Side-chain swaps in a minibinder against a HEAT repeat protein

The target is a HEAT repeat domain-containing protein from a Clostridiaceae bacterium.

Target sequence: MFRITTEKIEKWKSKNNVDKILKAMNYKDSSIRLAAIKAAGTMKNEQLLNTLILFLRDDPDPTIRLNAAEALGKMGVARSQDHLAYVGENDTDEKVREKAMEATKEIIAKKMQTEE

Starting binder sequence: NNNEKNIKKLRKEFEKFEKKMEKLMKDPEKFNIKEAKDAYKELKRMEKKAKKYGGQELWIEIKVMAGEVEYQLGLLKKAAKAAQ

A model of the two together, with the target as the first chain:
């Protein structure tokens, strides 16, 4: 119905509009989807988390899987660790495996900062 | 509508399964390879139903949990191999 633009994604991110970001993550245009995935990584929300994990595990496009791994590392939620570790061991794309391992380390590092 | 009723029934089934699995996965004596395989099969069954009924949010939640079990199954298999 309405065209999604990167400017709208930034507005929705700043307003914490989870529903609009979720819609953008499923948009047909890959550049809009990638912008929405990046925005989701800065927003702490369970639906966004689960959708990023879905993209990490199941998206056929390695660019989407790579960006999902990066967003999950940035979001820093412990629940994503098993999925990132799995992808780091098993993804067919070497760059996706490397990003998933980096994201796992980023989450672990954040946990150590808040725990003694 | 029949799909809405089916989604509600499946969500209740999934929530019950989640509570059972949360307890089981914390007990290393009870969560073995057989239990992990059975759990994965059940989650894949529920995942297919959620997709069929058009329950997108539920489908994703089930799929995420299935991925967690899949990873844990891999760890269990590695541990069993190392013990041989």
């Amino acid at each position: 119905m309405f065209r999604i633009t990167t400017e709208k994604i930034e507005k929705w991110k700043s307003k914490n509009n989870v529903d609009k970001i979720l819609k953008a993550m499923n948009y047909k245009d890959s550049s809009i989807r990638l912008a929405a995935i990046k925005a989701a990584g800065t927003m702490k929300n369970e639906q966004l988390l689960n959708t990023l994990i879905l993209f990490l595990r199941d998206d056929p496009d390695p660019t989407i899987r790579l960006n999902a791994a990066e967003a999950l590392g940035k979001m820093g939620v412990a629940r994503s660790q098993d999925h990132l570790a799995y992808v780091g061991e098993n993804d067919t794309d070497e760059k996706v495996r490397e990003k998933a391992m980096e994201a796992t380390k980023e989450i672990i590092a954040k946990k150590m900062q808040t725990e003694e | 509508n029949n799909n809405e009723k089916n989604i509600k029934k499946l969500r209740k089934e999934f929530e019950k399964f989640e509570k059972k699995m949360e307890k089981l996965m914390k007990d290393p004596e009870k969560f073995n390879i057989k239990e992990a395989k059975d759990a994965y099969k059940e989650l894949k069954r529920m995942e297919k139903k959620a997709k069929k009924y058009g329950g997108q949010e539920l489908w994703i939640e089930i799929k995420v949990m299935a991925g967690e079990v899949e990873y844990q199954l891999g760890l269990l298999k590695k541990a069993a191999k190392a013990a041989q």

All structures and effects on binding described here are computed predictions, not measurements.

Candidate 1. The swaps V64->S and Q72->H, both in the binder's third helix, give a far poorer predicted binder than the starting design, which serves as the first parent. In the parent, V64 rests against target N50 and I53 while its backbone hydrogen-bonds to target H83, and Q72 hydrogen-bonds to target D82. The candidate cannot be placed reliably on the target, so its new contacts are unknown. A small polar serine would plausibly cover I53 less well than valine does, but the histidine may share the blame.

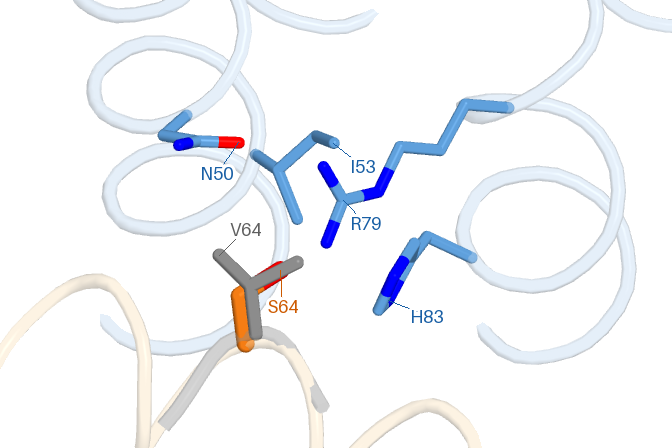
V64->S is laid onto the parent's pose near target N50, I53, R79 and H83, with the old side chain gray, the new one orange and target residues blue. These views use one predicted model apiece and draw its polar contacts as dashes; the discussion ignores those that don't recur across predictions.

Candidate 2. With I60->L and V64->W, a turn apart on the third helix, the modelled interaction gets much weaker. The parent's I60 lies against target N50 and L54, adjoining the N50 and I53 surface that V64 covers. No dependable binding geometry emerges for the new pair. Leucine changes only the branching of the side chain, whereas tryptophan adds a bulky double ring, so crowding at position 64 is a reasonable suspicion, though the two effects are not separated.

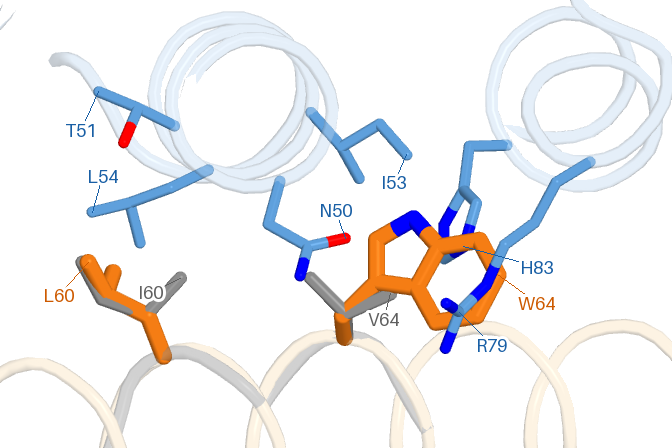
I60->L and V64->W are laid onto the parent's pose among target N50, I53, L54 and H83.

Candidate 3. Shortening two third-helix glutamates, E57->D and E68->D, is predicted to diminish binding sharply. Binder E57 only grazes target Q47, but E68 forms a salt bridge with target R79 and leans on target H83. After the swaps, the binder's position is uncertain. Aspartate keeps the negative charge and gives up one methylene group, which suggests that reach matters as well as charge, probably at the more closely engaged position 68.

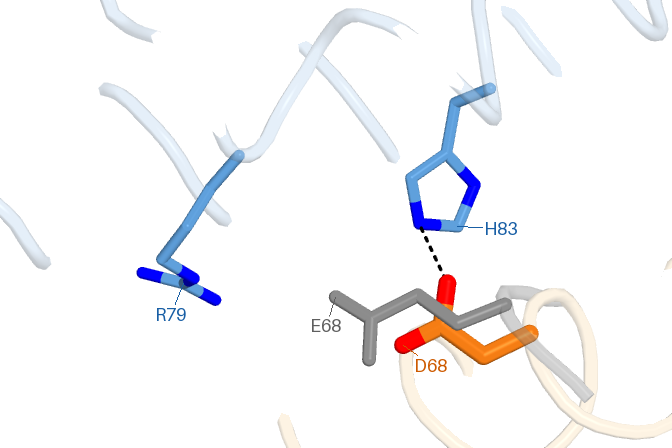
E68->D is shown with target R79 and H83.

Candidate 4. The pair E68->M and Y71->H, again in the third helix, is expected to hurt badly. Methionine cannot reproduce the salt bridge from E68 to target R79. Histidine is smaller and more polar than Y71, whose ring spreads over target D82, A85 and Y86. Either loss could explain why the candidate finds no well-defined place on the target. The starting design remains the parent.

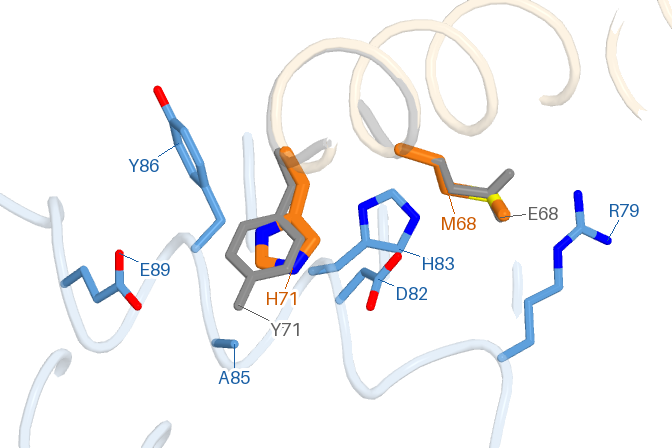
E68->M and Y71->H are laid onto the parent's pose beside target R79, D82, H83, A85 and Y86.

Candidate 5. Combining M65->L and Q72->K in the third helix yields a better predicted binder. Position 65 has no lasting contact with the target as either methionine or leucine. At position 72, the glutamine's hydrogen bond to target D82 becomes a lysine salt bridge. A positive charge on a long, flexible side chain suits a carboxylate partner and is the likeliest source of the gain, although L65 could contribute from within the binder. Both swaps are carried forward in the new parent.

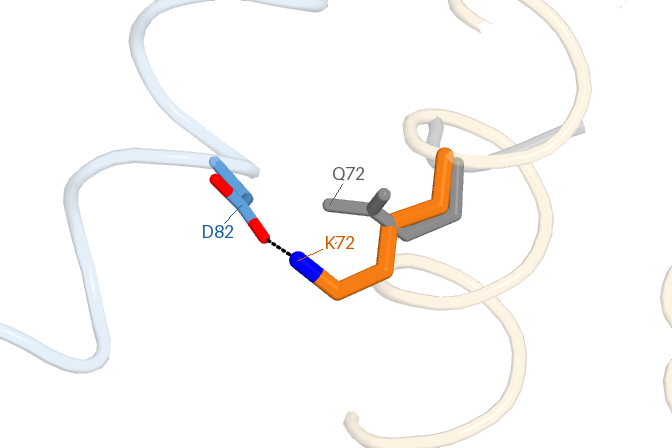
Q72->K is shown with target D82.

Candidate 6. The single swap E47->A, in the binder's second helix, is expected to enhance affinity. Neither glutamate nor alanine makes a persistent contact with the target here, so the contacts do not explain the result. Alanine favors helical structure and might steady the binder's fold, but that is conjecture. A47 joins L65 and K72 in the parent.

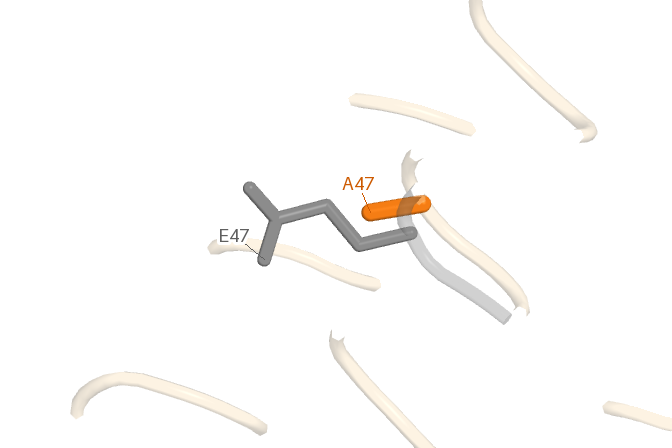
E47->A is shown with no target residue near enough to be drawn.

Candidate 7. When W59->R and K72->Q are made in the third helix, the modelled interaction becomes far weaker. W59 sits against target L54, whereas the arginine finds no regular partner. Position 72 falls back from a salt bridge to a hydrogen bond with target D82. Binder E68, which in this parent presses against the like-charged D82, moves away to touch target H83, but any relief this brings is insufficient. Giving up the lysine's charge pair is a plausible cost, consistent with candidate 5, and the arginine may add a cost of its own.

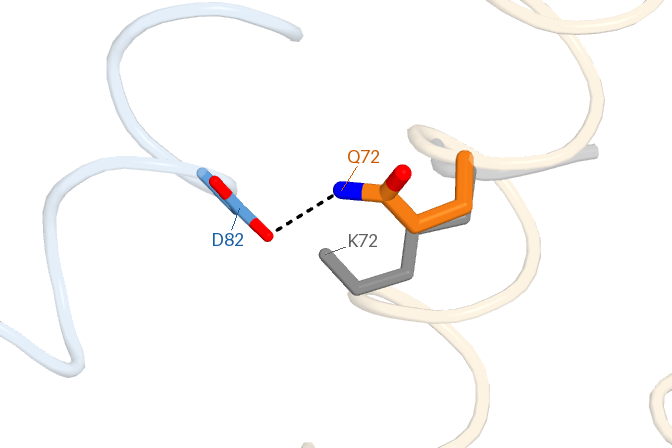
K72->Q is shown beside target D82.

Candidate 8. On its own, the third-helix swap I60->T is expected to reduce affinity greatly. Threonine still touches target N50 and L54, as isoleucine does, and elsewhere binder E68 loses its contact with target D82. Since position 60 keeps its partners, the difference probably lies in the quality of the contact. Threonine is branched like isoleucine, but it is shorter and carries a hydroxyl, so it offers less nonpolar surface to the target's leucine.

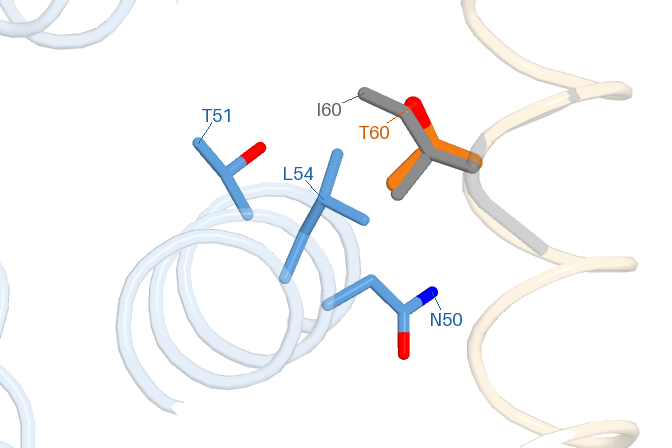
I60->T is shown with target N50, T51 and L54.

Candidate 9. The swaps K63->N and E68->Q put neutral amides at two charged sites of the third helix, and the result is a much poorer predicted binder. In the parent, K63 lies along target L54 and forms a salt bridge with target D58, while E68 sits close to target D82. The candidate has no trustworthy bound arrangement. Glutamine might be expected to ease repulsion from D82, which points suspicion toward the asparagine, lacking both the lysine's length and its charge. The pairing leaves this unproven.

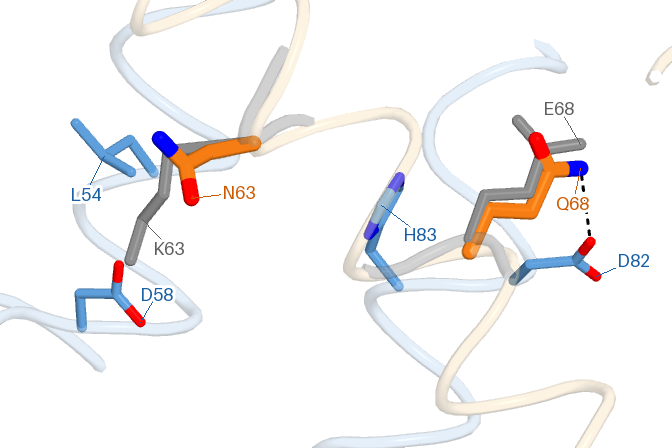
K63->N and E68->Q are shown with target L54, D58, D82 and H83.

Candidate 10. Together, K44->M in the second helix and W59->Y in the third are predicted to boost binding. Position 44 has no sustained contact with the target before or after, and Y59 only brushes target L54, which the tryptophan met more fully. Meanwhile, binder E68 leaves the like-charged target D82 and settles against target H83. That shift may help, but it also occurs in candidate 7, so the contacts give no full explanation. Neither swap can be credited alone, though a close contact from position 59 appears dispensable. Both pass into the new parent.

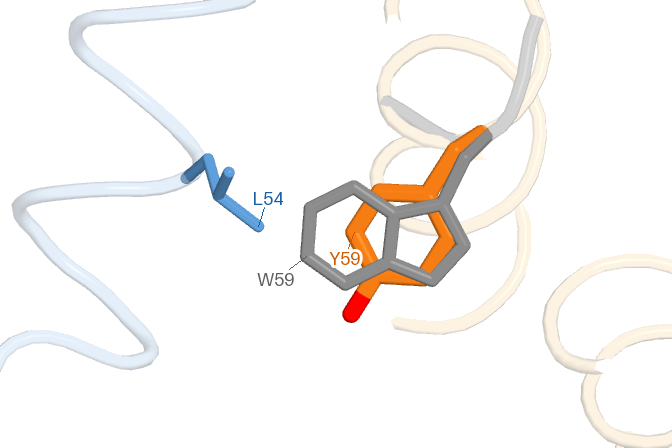
W59->Y is shown next to target L54.

Candidate 11. Introducing E57->L and E68->D into the third helix is expected to hurt considerably. Position 57 lies against target Q47 with either side chain. The parent's E68 forms a salt bridge with target R79 and rests on target H83. The shorter D68 hydrogen-bonds to H83 but loses the bridge and sits near the negative charge of target D82. The backbone hydrogen bond from binder V64 to H83 also disappears. As in candidate 3, glutamate's length seems to matter, although both candidates also alter position 57.

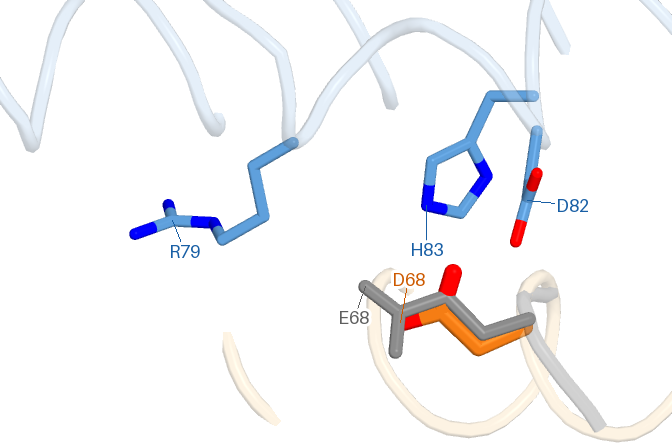
E68->D is shown among target R79, D82 and H83.

Candidate 12. With K63->P, within the third helix, the modelled interaction gets drastically weaker. The swap removes the side chain that runs along target L54 and pairs with target D58, and the binder can no longer be positioned with confidence. Proline also lacks the backbone NH needed for helical hydrogen bonding, so it may distort the helix that carries the interface. Lost contacts and a disturbed backbone cannot be told apart here.

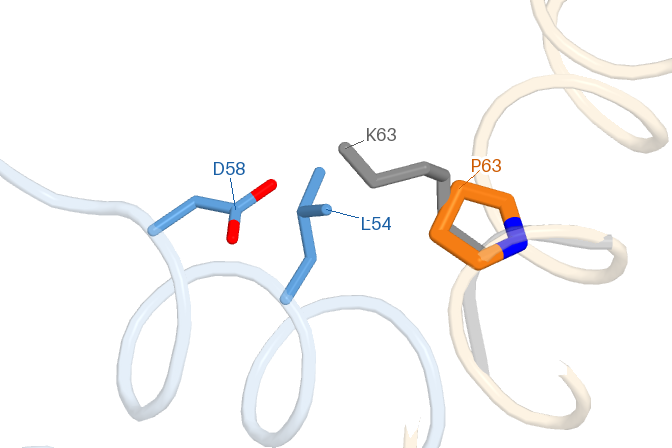
K63->P is laid onto the parent's pose near target L54 and D58.

Candidate 13. The third-helix swap I60->Y makes a far poorer predicted binder. Tyrosine retains the contacts with target N50 and L54 and also reaches target T51, but touching more of the target need not mean fitting it better. Read alongside candidate 8, the result suggests that this site prefers a compact, wholly nonpolar side chain to either a smaller polar one or a large aromatic ring.

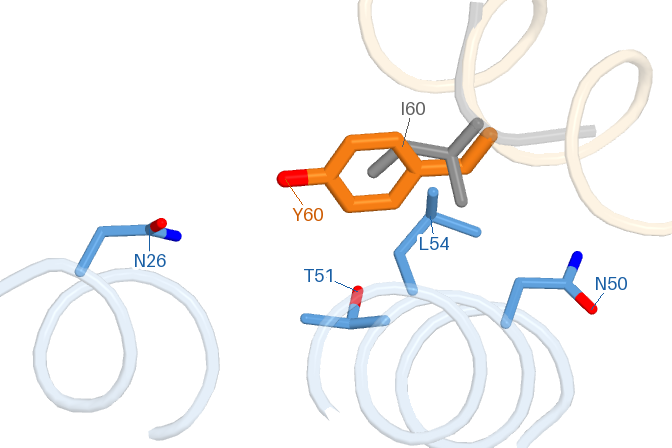
I60->Y is shown with target N26, N50, T51 and L54.

Candidate 14. Reversing a charge on the third helix with E70->R is predicted to diminish binding severely. The parent's E70 forms a salt bridge with target R57, and it both hydrogen-bonds to and lies against target Y86. No reliable complex is predicted with arginine. The likely reason is that it replaces an attraction to R57 with a repulsion, while also disrupting the fit against Y86.

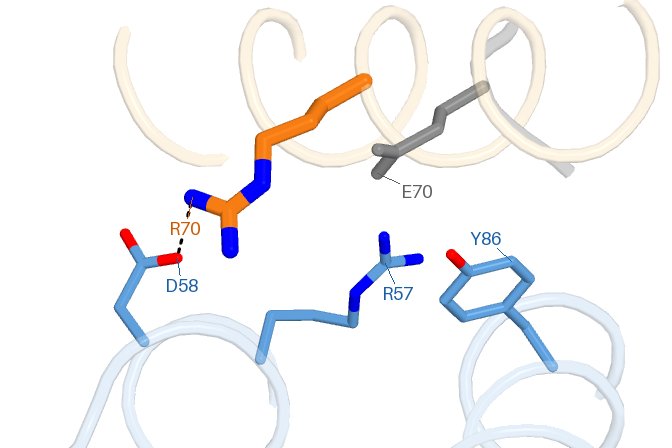
E70->R is shown with target R57, D58 and Y86.

Candidate 15. At the same position, E70->I is expected to reduce affinity by a wide margin. Isoleucine could in principle lie against the ring of target Y86, but it can neither hydrogen-bond to that residue's hydroxyl nor pair with target R57. The binder's placement is again unresolved. Because this swap adds no positive charge, losing the glutamate's polar interactions seems costly even without repulsion.

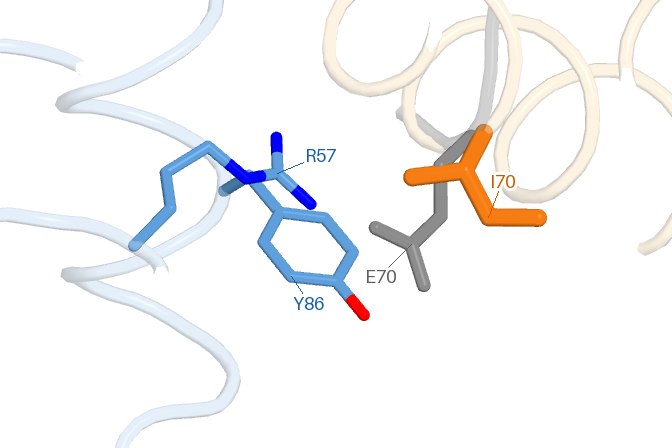
E70->I is shown beside target R57 and Y86.

Candidate 16. The third-helix swaps E57->I and E70->D leave the modelled interaction much weaker. Isoleucine keeps the contact with target Q47. Aspartate preserves the salt bridge to target R57 but loses both the hydrogen bond and the close contact with target Y86. Nearby, binder E68 slips off target H83 and approaches the like-charged target D82. Glutamate's extra length probably lets position 70 serve R57 and Y86 at once, though a cost from I57 cannot be excluded.

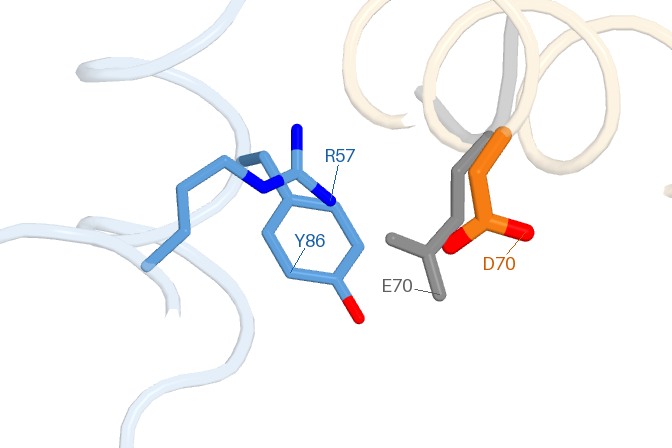
E70->D is shown with target R57 and Y86.

The best design overall is candidate 10, which carries K44->M, E47->A, W59->Y, M65->L and Q72->K. It is a far better predicted binder than the starting design, and its interface is modelled with confidence.

Final binder sequence: NNNEKNIKKLRKEFEKFEKKMEKLMKDPEKFNIKEAKDAYKELMRMAKKAKKYGGQELYIEIKVLAGEVEYKLGLLKKAAKAAQ

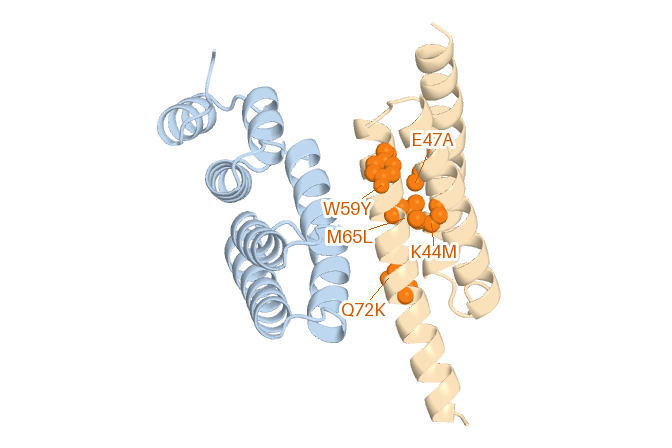
The whole final complex is shown with the target pale blue, the binder pale orange and the side chains that differ from the start as orange spheres.

Against this helical target surface, the predictions favor a binder helix that combines a compact nonpolar patch with long, complementary charged side chains. Binder I60 and V64 form the patch over target N50, I53 and L54. Binder K63, K72 and K78 pair with target D58, D82 and E89, respectively, while binder E68 reaches target R79 and H83, and binder E70 reaches target R57 and Y86. The ring of binder Y71 covers target D82, A85 and Y86, binder E57 touches target Q47, and the backbone of binder G67 hydrogen-bonds to target R57. Single swaps support isoleucine at 60 and glutamate at 70 most directly. The other preferences rest on paired swaps or a proline, and those at 67 and 78 on the modelled structure alone.

The predictions disfavor polar or bulky replacements in the nonpolar patch, shortening the glutamates at 68 and 70, removing or reversing paired charges, and proline within the binding helix. They leave more freedom at positions with little or no target contact, where M44, A47, Y59 and L65 all appear in better predicted binders.